The binder covered a face of the Co2+/Mg2+ efflux protein ApaG from a Planctomycetota bacterium, where β-strands presented aromatic and aliphatic side chains, with charged residues around them and in the adjoining loops.

Target sequence: MGLRVRAEAQYLAGESDPNRDRFFFVYRIRIENSGSVAAKLLSRRWMILDANNRREEVVGEGVVGKQPVLAPGGIFEYISYCPLRTSWGTMEGAYSFASAEGGDFQVQVGRFYLVPEGGNQIVRESRRA

The starting design was a 72-residue minibinder of three helices: NEKEKEKLYKKFIKKMKKIQKEAEKEGLNLDDDEDFIKSIIASFDVEEYKWMLKSIERAMLRIVKQHVEEKQ

Modelled complex:
């Protein structure tokens, strides 16, 4: 499978208030199908961990209210947010897809960091469950 | 306080749907994060909840504005 997921995070200082433990991040996701088979994004799961090891989980159907179909060569990008009560934290998770050839599979998104000075990029290949 | 959060949420969602629509016209997909609000920040006190919703709105508007300006 040629599905790749890139995740980048950005700290928004103007929307944050460190004196009140309010640290606001946005993250940008780019999903690219560099393979030869179309796939439909079904759901996502995120695990969010702050600097105090407090865990939060977000699970939902689709992304941004959509279940996009990525044809070969297709790209889908979206932006979301992650507020933290600590100055840094991490995100990791997975997307579930349905292959046009049949069957469901997951694409893992390895841990990326939410830090005040820039973001991290993660590139992952698709992995069948 | 739960009634106040519900009023804030309803106003927020209406605004976010408009922002999402404008973003889509410009080729941007912005999350309205209904799942996130329901699962994670629902337990915030009213002031923190209000701060969160306002921060999301401002961030999304800034992102759309920057995107439109870069296309010009």
């Amino acid at each position: 499978m040629g599905l790749r997921v890139r995740a980048e995070a950005q700290y928004l200082a103007g929307e944050s208030d460190p004196n009140r433990d309010r640290f606001f991040f946005v993250y940008r996701i780019r999903i690219e199908n560099s393979g030869s088979v179309a796939a439909k994004l079904l759901s996502r799961r995120w695990m969010i961990l702050d600097a105090n090891n407090r865990r939060e989980e977000v699970v939902g159907e689709g992304v941004v209210g959509k279940q996009p179909v990525l044809a070969p060569g297709g790209i889908f990008e979206y932006i979301s947010y992650c507020p933290l009560r600590t100055s840094w934290g991490t995100m990791e998770g997975a997307y579930s897809f349905a292959s046009a050839e049949g069957g469901d599979f997951q694409v893992q998104v390895g841990r990326f960091y939410l830090v005040p000075e820039g973001g991290n990029q993660i590139v992952r290949e698709s992995r069948r469950a | 306080n739960e009634k106040e959060k519900e009023k804030l949420y309803k106003k927020f969602i209406k605004k976010m749907k408009k922002i999402q629509k404008e973003a889509e016209k410009e080729g941007l997909n912005l999350d309205d994060d209904e799942d996130f609000i329901k699962s994670i920040i629902a337990s915030f006190d009213v002031e923190e909840y209000k701060w969160m919703l306002k921060s999301i709105e401002r961030a999304m508007l800034r992102i759309v504005k920057q995107h439109v300006e870069e296309k010009q």

All structures and changes in binding were computed by a model that assessed predicted interfaces; none was measured. Each round made several replacements in the parent sequence, the best design up to that point, so the effect of any one replacement could only be inferred.

## Round 1

D33E+A59P was predicted to bind far more weakly and was discarded. Binder D33, in the first loop, had hydrogen-bonded to target S80 and rested against Y81, while A59 in helix 3 had met target F24. The variant could not be placed reliably, leaving no new contacts to interpret. Proline lacks a backbone amide hydrogen and may have disrupted the helix.

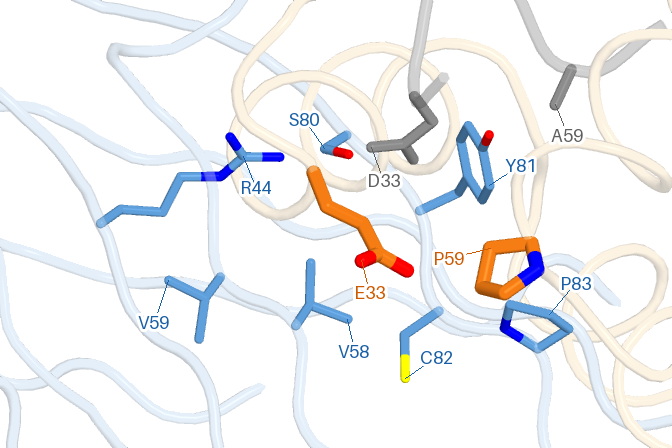
D33E+A59P is overlaid on the earlier pose near target S80 and Y81, with old side chains gray, new ones orange and target residues blue. Dashes in these pictures mark polar contacts in a single prediction; some don't hold up in repeat predictions, and the text doesn't count them.

## Round 2

Q20L+D31A+D35K+F36H came out behind in the prediction and was dropped. In the first loop, A31 kept its backbone bond to target I79 but lost the hydrogen bond to S80. In helix 2, K35 gave up a salt bridge to target R44, and H36 lost phenylalanine's contacts with target Y81 and P83. These losses probably mattered more than position 20 in helix 1, which had only grazed the target.

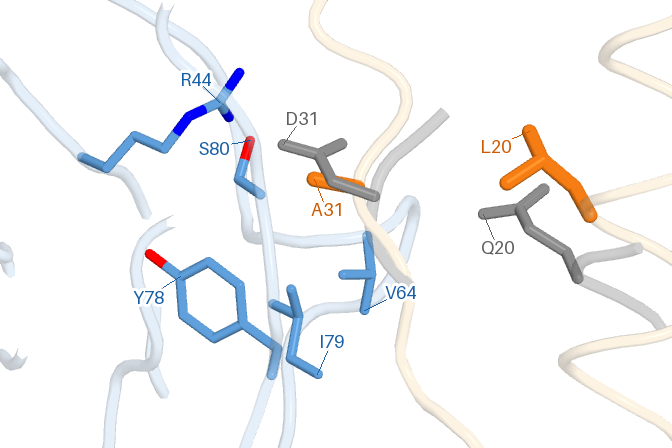
D31A and Q20L are shown with target R44, V64, I79 and S80.

## Round 3

With M52V+A59R+R62V, all in helix 3, the modelled interface deteriorated, and the parent sequence stood. V52 still met target P83, but R59 lay against target L12 where alanine had met F24. V62 could not sustain arginine's salt bridge to target E15, a plausible cost that new contacts from binder W51 and S55 apparently did not offset.

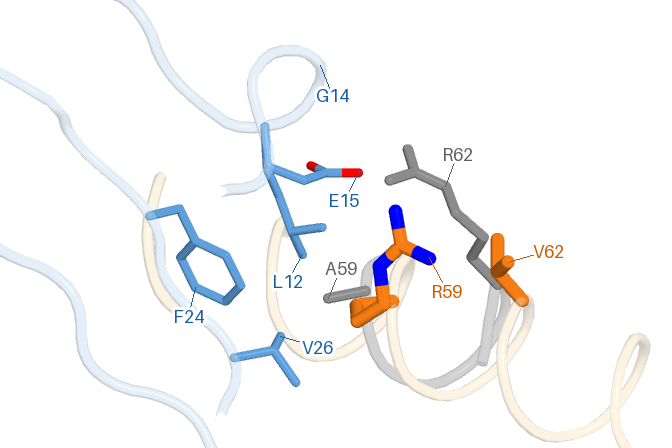
A59R and R62V appear beside target L12, E15 and F24.

## Round 4

S39N+W51E was predicted to bind more tightly and became the parent sequence. N39 in helix 2 only brushed the target strand from E56 to V59, and E51 in helix 3 gave up tryptophan's packing against target R22. Binder D35 gained contact with target V59. The contacts did not clearly explain the gain, although glutamate may have been attracted to target R20 and R22.

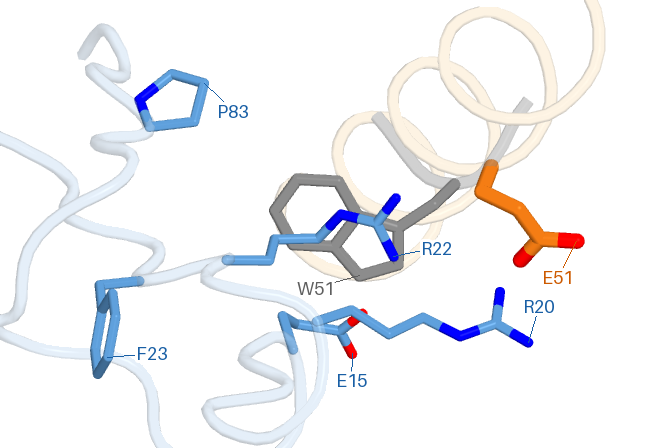
W51E is shown near target R20 and R22.

## Round 5

For L30Y+N39K, the predicted effect was negative, and neither replacement was kept. Y30 in the first loop lay against target I79 as leucine had, and K39 gained a hydrogen bond to the backbone of target E57. Nearby, binder D31 gained a salt bridge to target R44 but lost its side-chain bond to S80, and D33 left target Y81. The bulkier ring may have unsettled the loop.

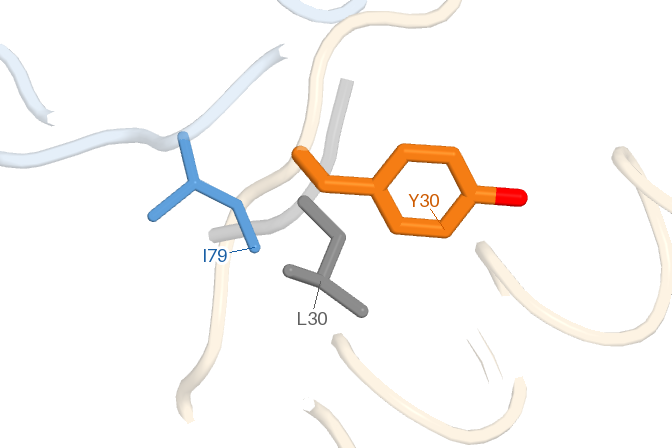
L30Y is shown beside target I79.

## Round 6

E51Y+R62W was predicted to bind worse and was set aside. Y51 restored aromatic packing against target R22, whereas W62 exchanged the salt bridge to target E15 for contact with L12. As in round 3, losing that charge pair from helix 3 was a likely cause.

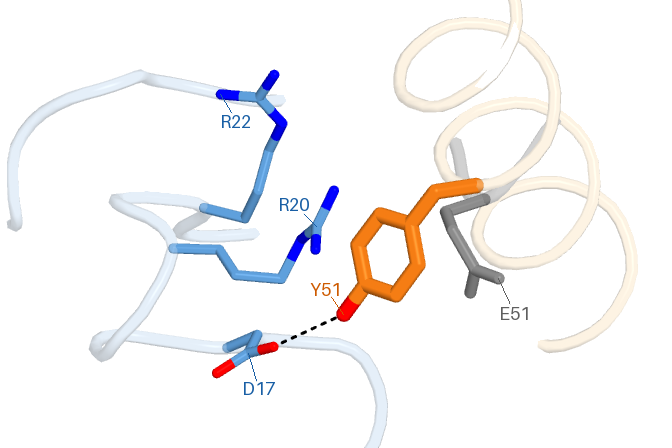
E51Y appears with target D17, R20 and R22.

## Round 7

F36E+N39S, both in helix 2, came out behind in the prediction and was not retained. F36 had packed against target Y81, C82 and P83; E36 instead hydrogen-bonded to target Y27, W46 and S80 and paired with R44. S39 added a hydrogen bond to target E56. These polar bonds may not have repaid the loss of aromatic packing and the cost of removing water from a carboxylate.

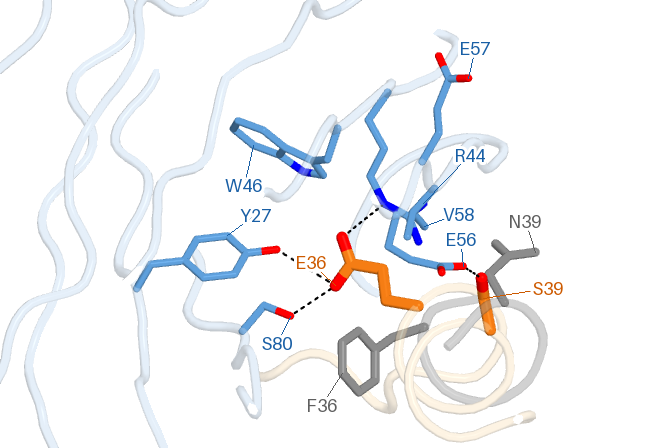
F36E+N39S is shown with target Y27, R44, W46, E56 and S80.

## Round 8

With F44Y+V46L+E51W+S55A, the modelled interface improved, and all four replacements were carried forward. Y44 in the second loop settled against target R85, which phenylalanine had scarcely reached. In helix 3, W51 packed against target R22 and P83, A55 kept serine's contact with target F24, and L46, like valine, had no lasting partner. Broader packing and a less polar neighbour for F24 may have helped. Since removing W51 had also accompanied a gain, tryptophan could not be credited alone.

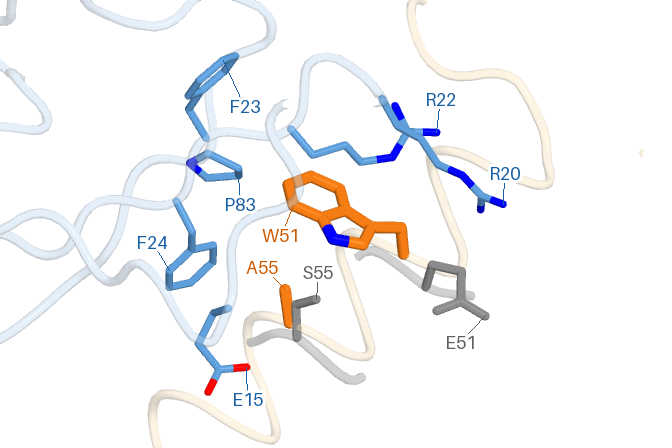
E51W and S55A appear near target R22, F24 and P83.

## Round 9

L28Y+L30N+D31S+E48M was predicted to bind much worse, leaving the parent sequence unchanged. Both loop leucines had packed against target I79, which Y28 and N30 hardly reached. S31 preserved the hydrogen bonds to target I79 and S80 but left V64. In helix 3, M48 met target R22 in place of glutamate's salt bridge to R85. Poorer cover of I79 and the missing charge pair probably both contributed.

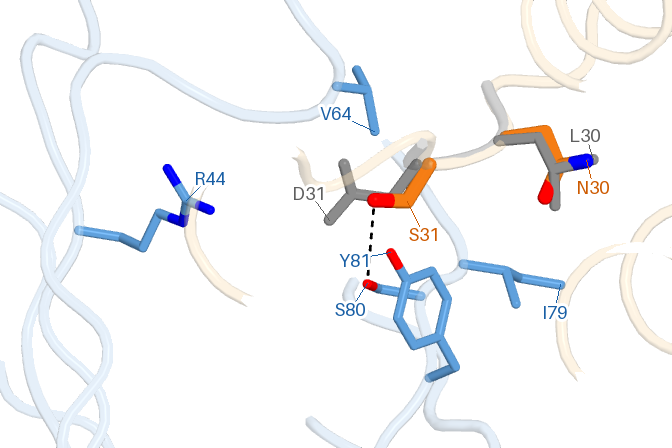
D31S and L30N are shown with target V64, I79 and S80.

## Round 10

E24P+S43E+I56T had a strongly negative predicted effect and was rejected. P24 lost a salt bridge to target K66 and may have distorted helix 1. In the second loop, where serine had made little contact, E43 paired with target R54 but approached the like-charged E56. T56 in helix 3 still met target F24 and Y81, although a smaller, polar side chain probably suited those rings less well.

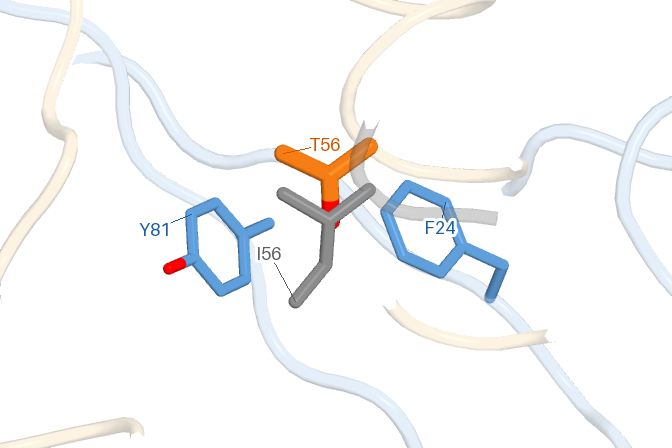
I56T is shown beside target F24 and Y81.

## Round 11

D32E+R58L left predicted binding essentially unchanged and was not adopted. Loop position 32 bonded to target Y81 through its backbone, which either acid could supply. L58 in helix 3 exchanged a salt bridge to target E15 for packing against it, suggesting that this charge was dispensable while binder R62 remained.

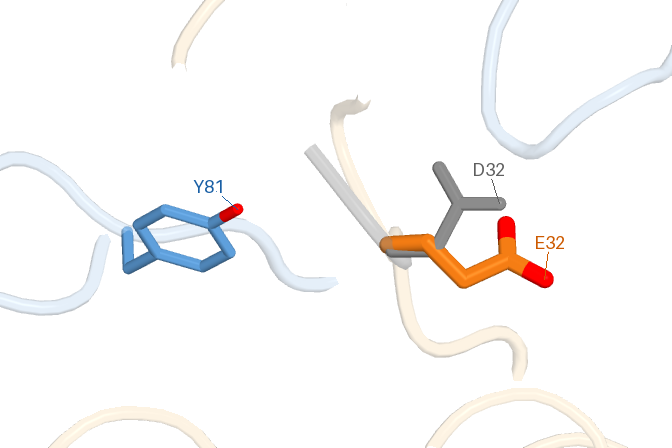
D32E appears next to target Y81.

## Round 12

D35V+W51Y came out about level in the prediction, so the parent sequence stood. V35 in helix 2 traded the salt bridge to target R44 for nonpolar contact with V58. Y51 kept target R22, lost P83 and hydrogen-bonded to the backbone of E15. Either both positions were tolerant or the effects cancelled.

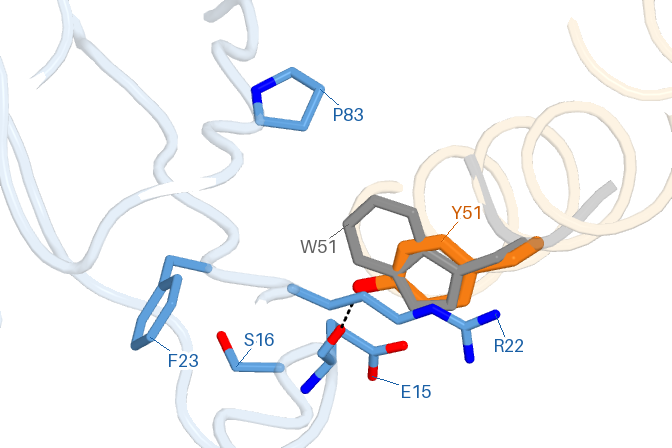
W51Y is shown with target E15, R22 and P83.

## Round 13

D35E+E47S+M52F was predicted to bind better and became the parent sequence. In helix 3, F52 kept methionine's contact with target P83 and added F24, while S47 exchanged a salt bridge to target R20 for a hydrogen bond to R22. E35 lost its pairing with target R44 and found no stable partner. The added aromatic packing plausibly outweighed the lost salt bridges.

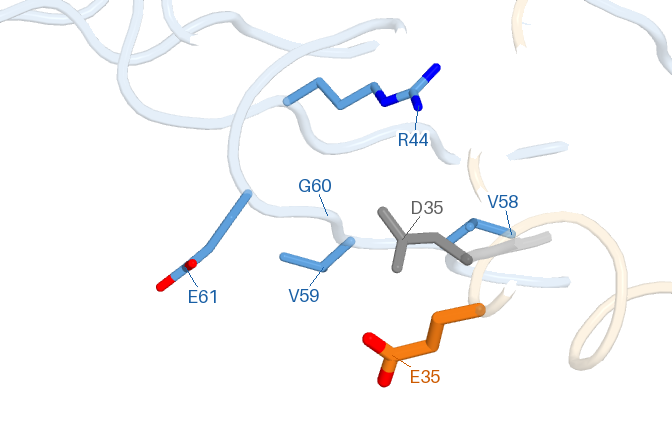
D35E is shown near target R44, V59 and E61.

## Round 14

With S43T+Y44V in the second loop, the modelled interface deteriorated sharply, and the variant was dropped. Position 43 had no persistent target contact before or after. V44 only skimmed target R85, against which tyrosine had packed, and binder F52 lost target F24. The ring at 44 may have both covered the arginine and helped to position helix 3.

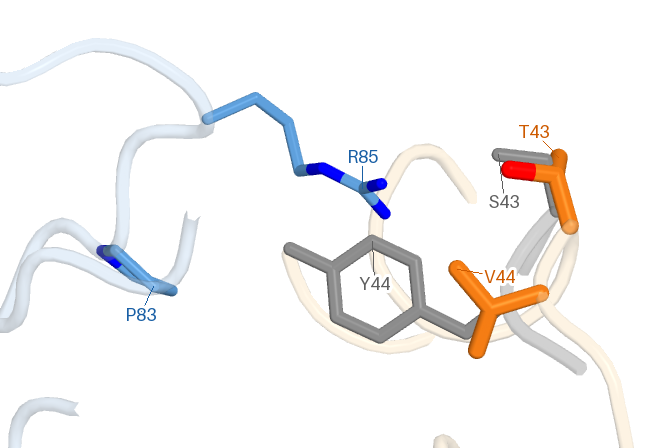
Y44V and S43T appear with target P83 and R85.

## Round 15

N29H+M60F came out ahead in the prediction and was carried forward. In the first loop, H29 kept the backbone bond to target I79 and packed against V64, F76, E77 and Y78, although asparagine's hydrogen bonds to K66 and E77 disappeared. F60 in helix 3 met target Y81 as methionine had, and binder F36 and I37 now joined it there. Fuller enclosure of Y81 may have compensated for the polar losses, which included the salt bridge from binder E24 to target K66.

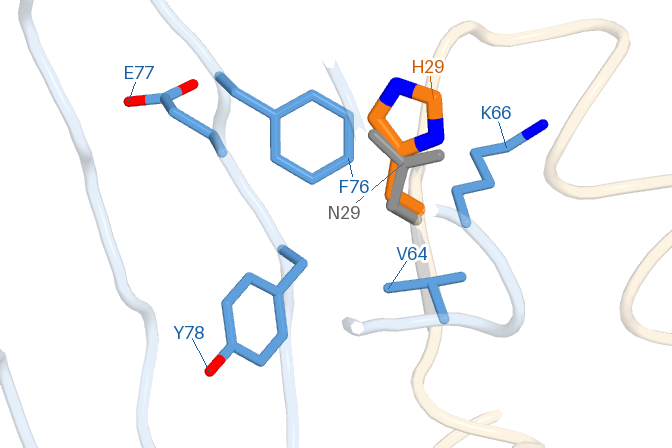
N29H is shown among target V64, K66, F76, E77 and Y78.

## Round 16

F60L+R62A, both in helix 3, was predicted to bind far more weakly and was discarded. L60 barely reached target Y81, and A62 lost the salt bridge to target E15. Binder F36 also lost target W46, and I40 lost target Y81. The smaller side chains probably weakened both the aromatic cluster and the charge pairing, but their shares could not be separated.

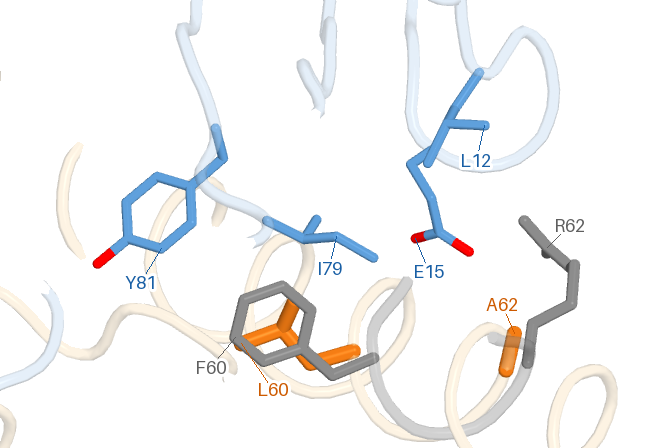
F60L+R62A is shown with target L12, E15, I79 and Y81.

## The resulting design

The best design was that of round 15, predicted to bind far more tightly than the start. It carried N29H+D35E+S39N+F44Y+V46L+E47S+M52F+S55A+M60F, position 51 having returned to tryptophan.

Final sequence: NEKEKEKLYKKFIKKMKKIQKEAEKEGLHLDDDEEFIKNIIASYDLSEYKWFLKAIERAFLRIVKQHVEEKQ

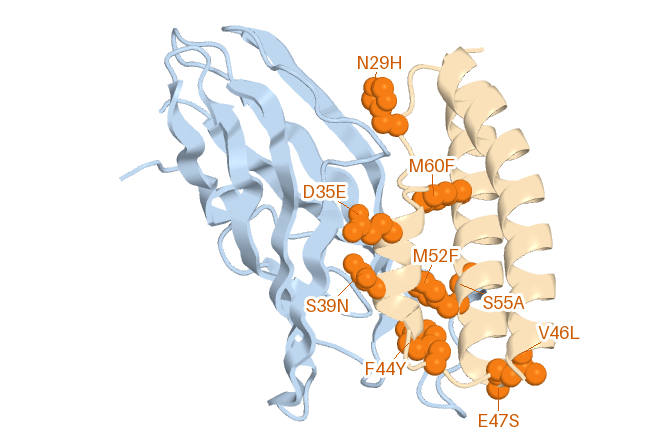
The final complex is shown with the target pale blue, the binder pale orange and side chains that differ from the start as orange spheres.

The predictions favored broad hydrophobic cover of target F24, Y81 and P83. The binder supplied it through aromatic rings at 36, 51, 52 and 60, supported by I37, I40, A55 and I56. In the first loop, positions 29 and 31 paired their backbones with target I79, while leucines at 28 and 30 and aspartate at 31 were preferred to the alternatives tried.

Around that centre, the predictions favored binder R62 opposite target E15, with E48 and an aromatic residue at 44 near target R85. Every variant lacking R62 fell behind, though each also carried other replacements. Binder positions 32, 35, 51 and 58 appeared more tolerant. The changes to avoid, on this evidence, were proline within helices, polar residues at 30, 36 or 56, and smaller side chains at 44 or 60. New polar bonds were not favored where they displaced central aromatic packing.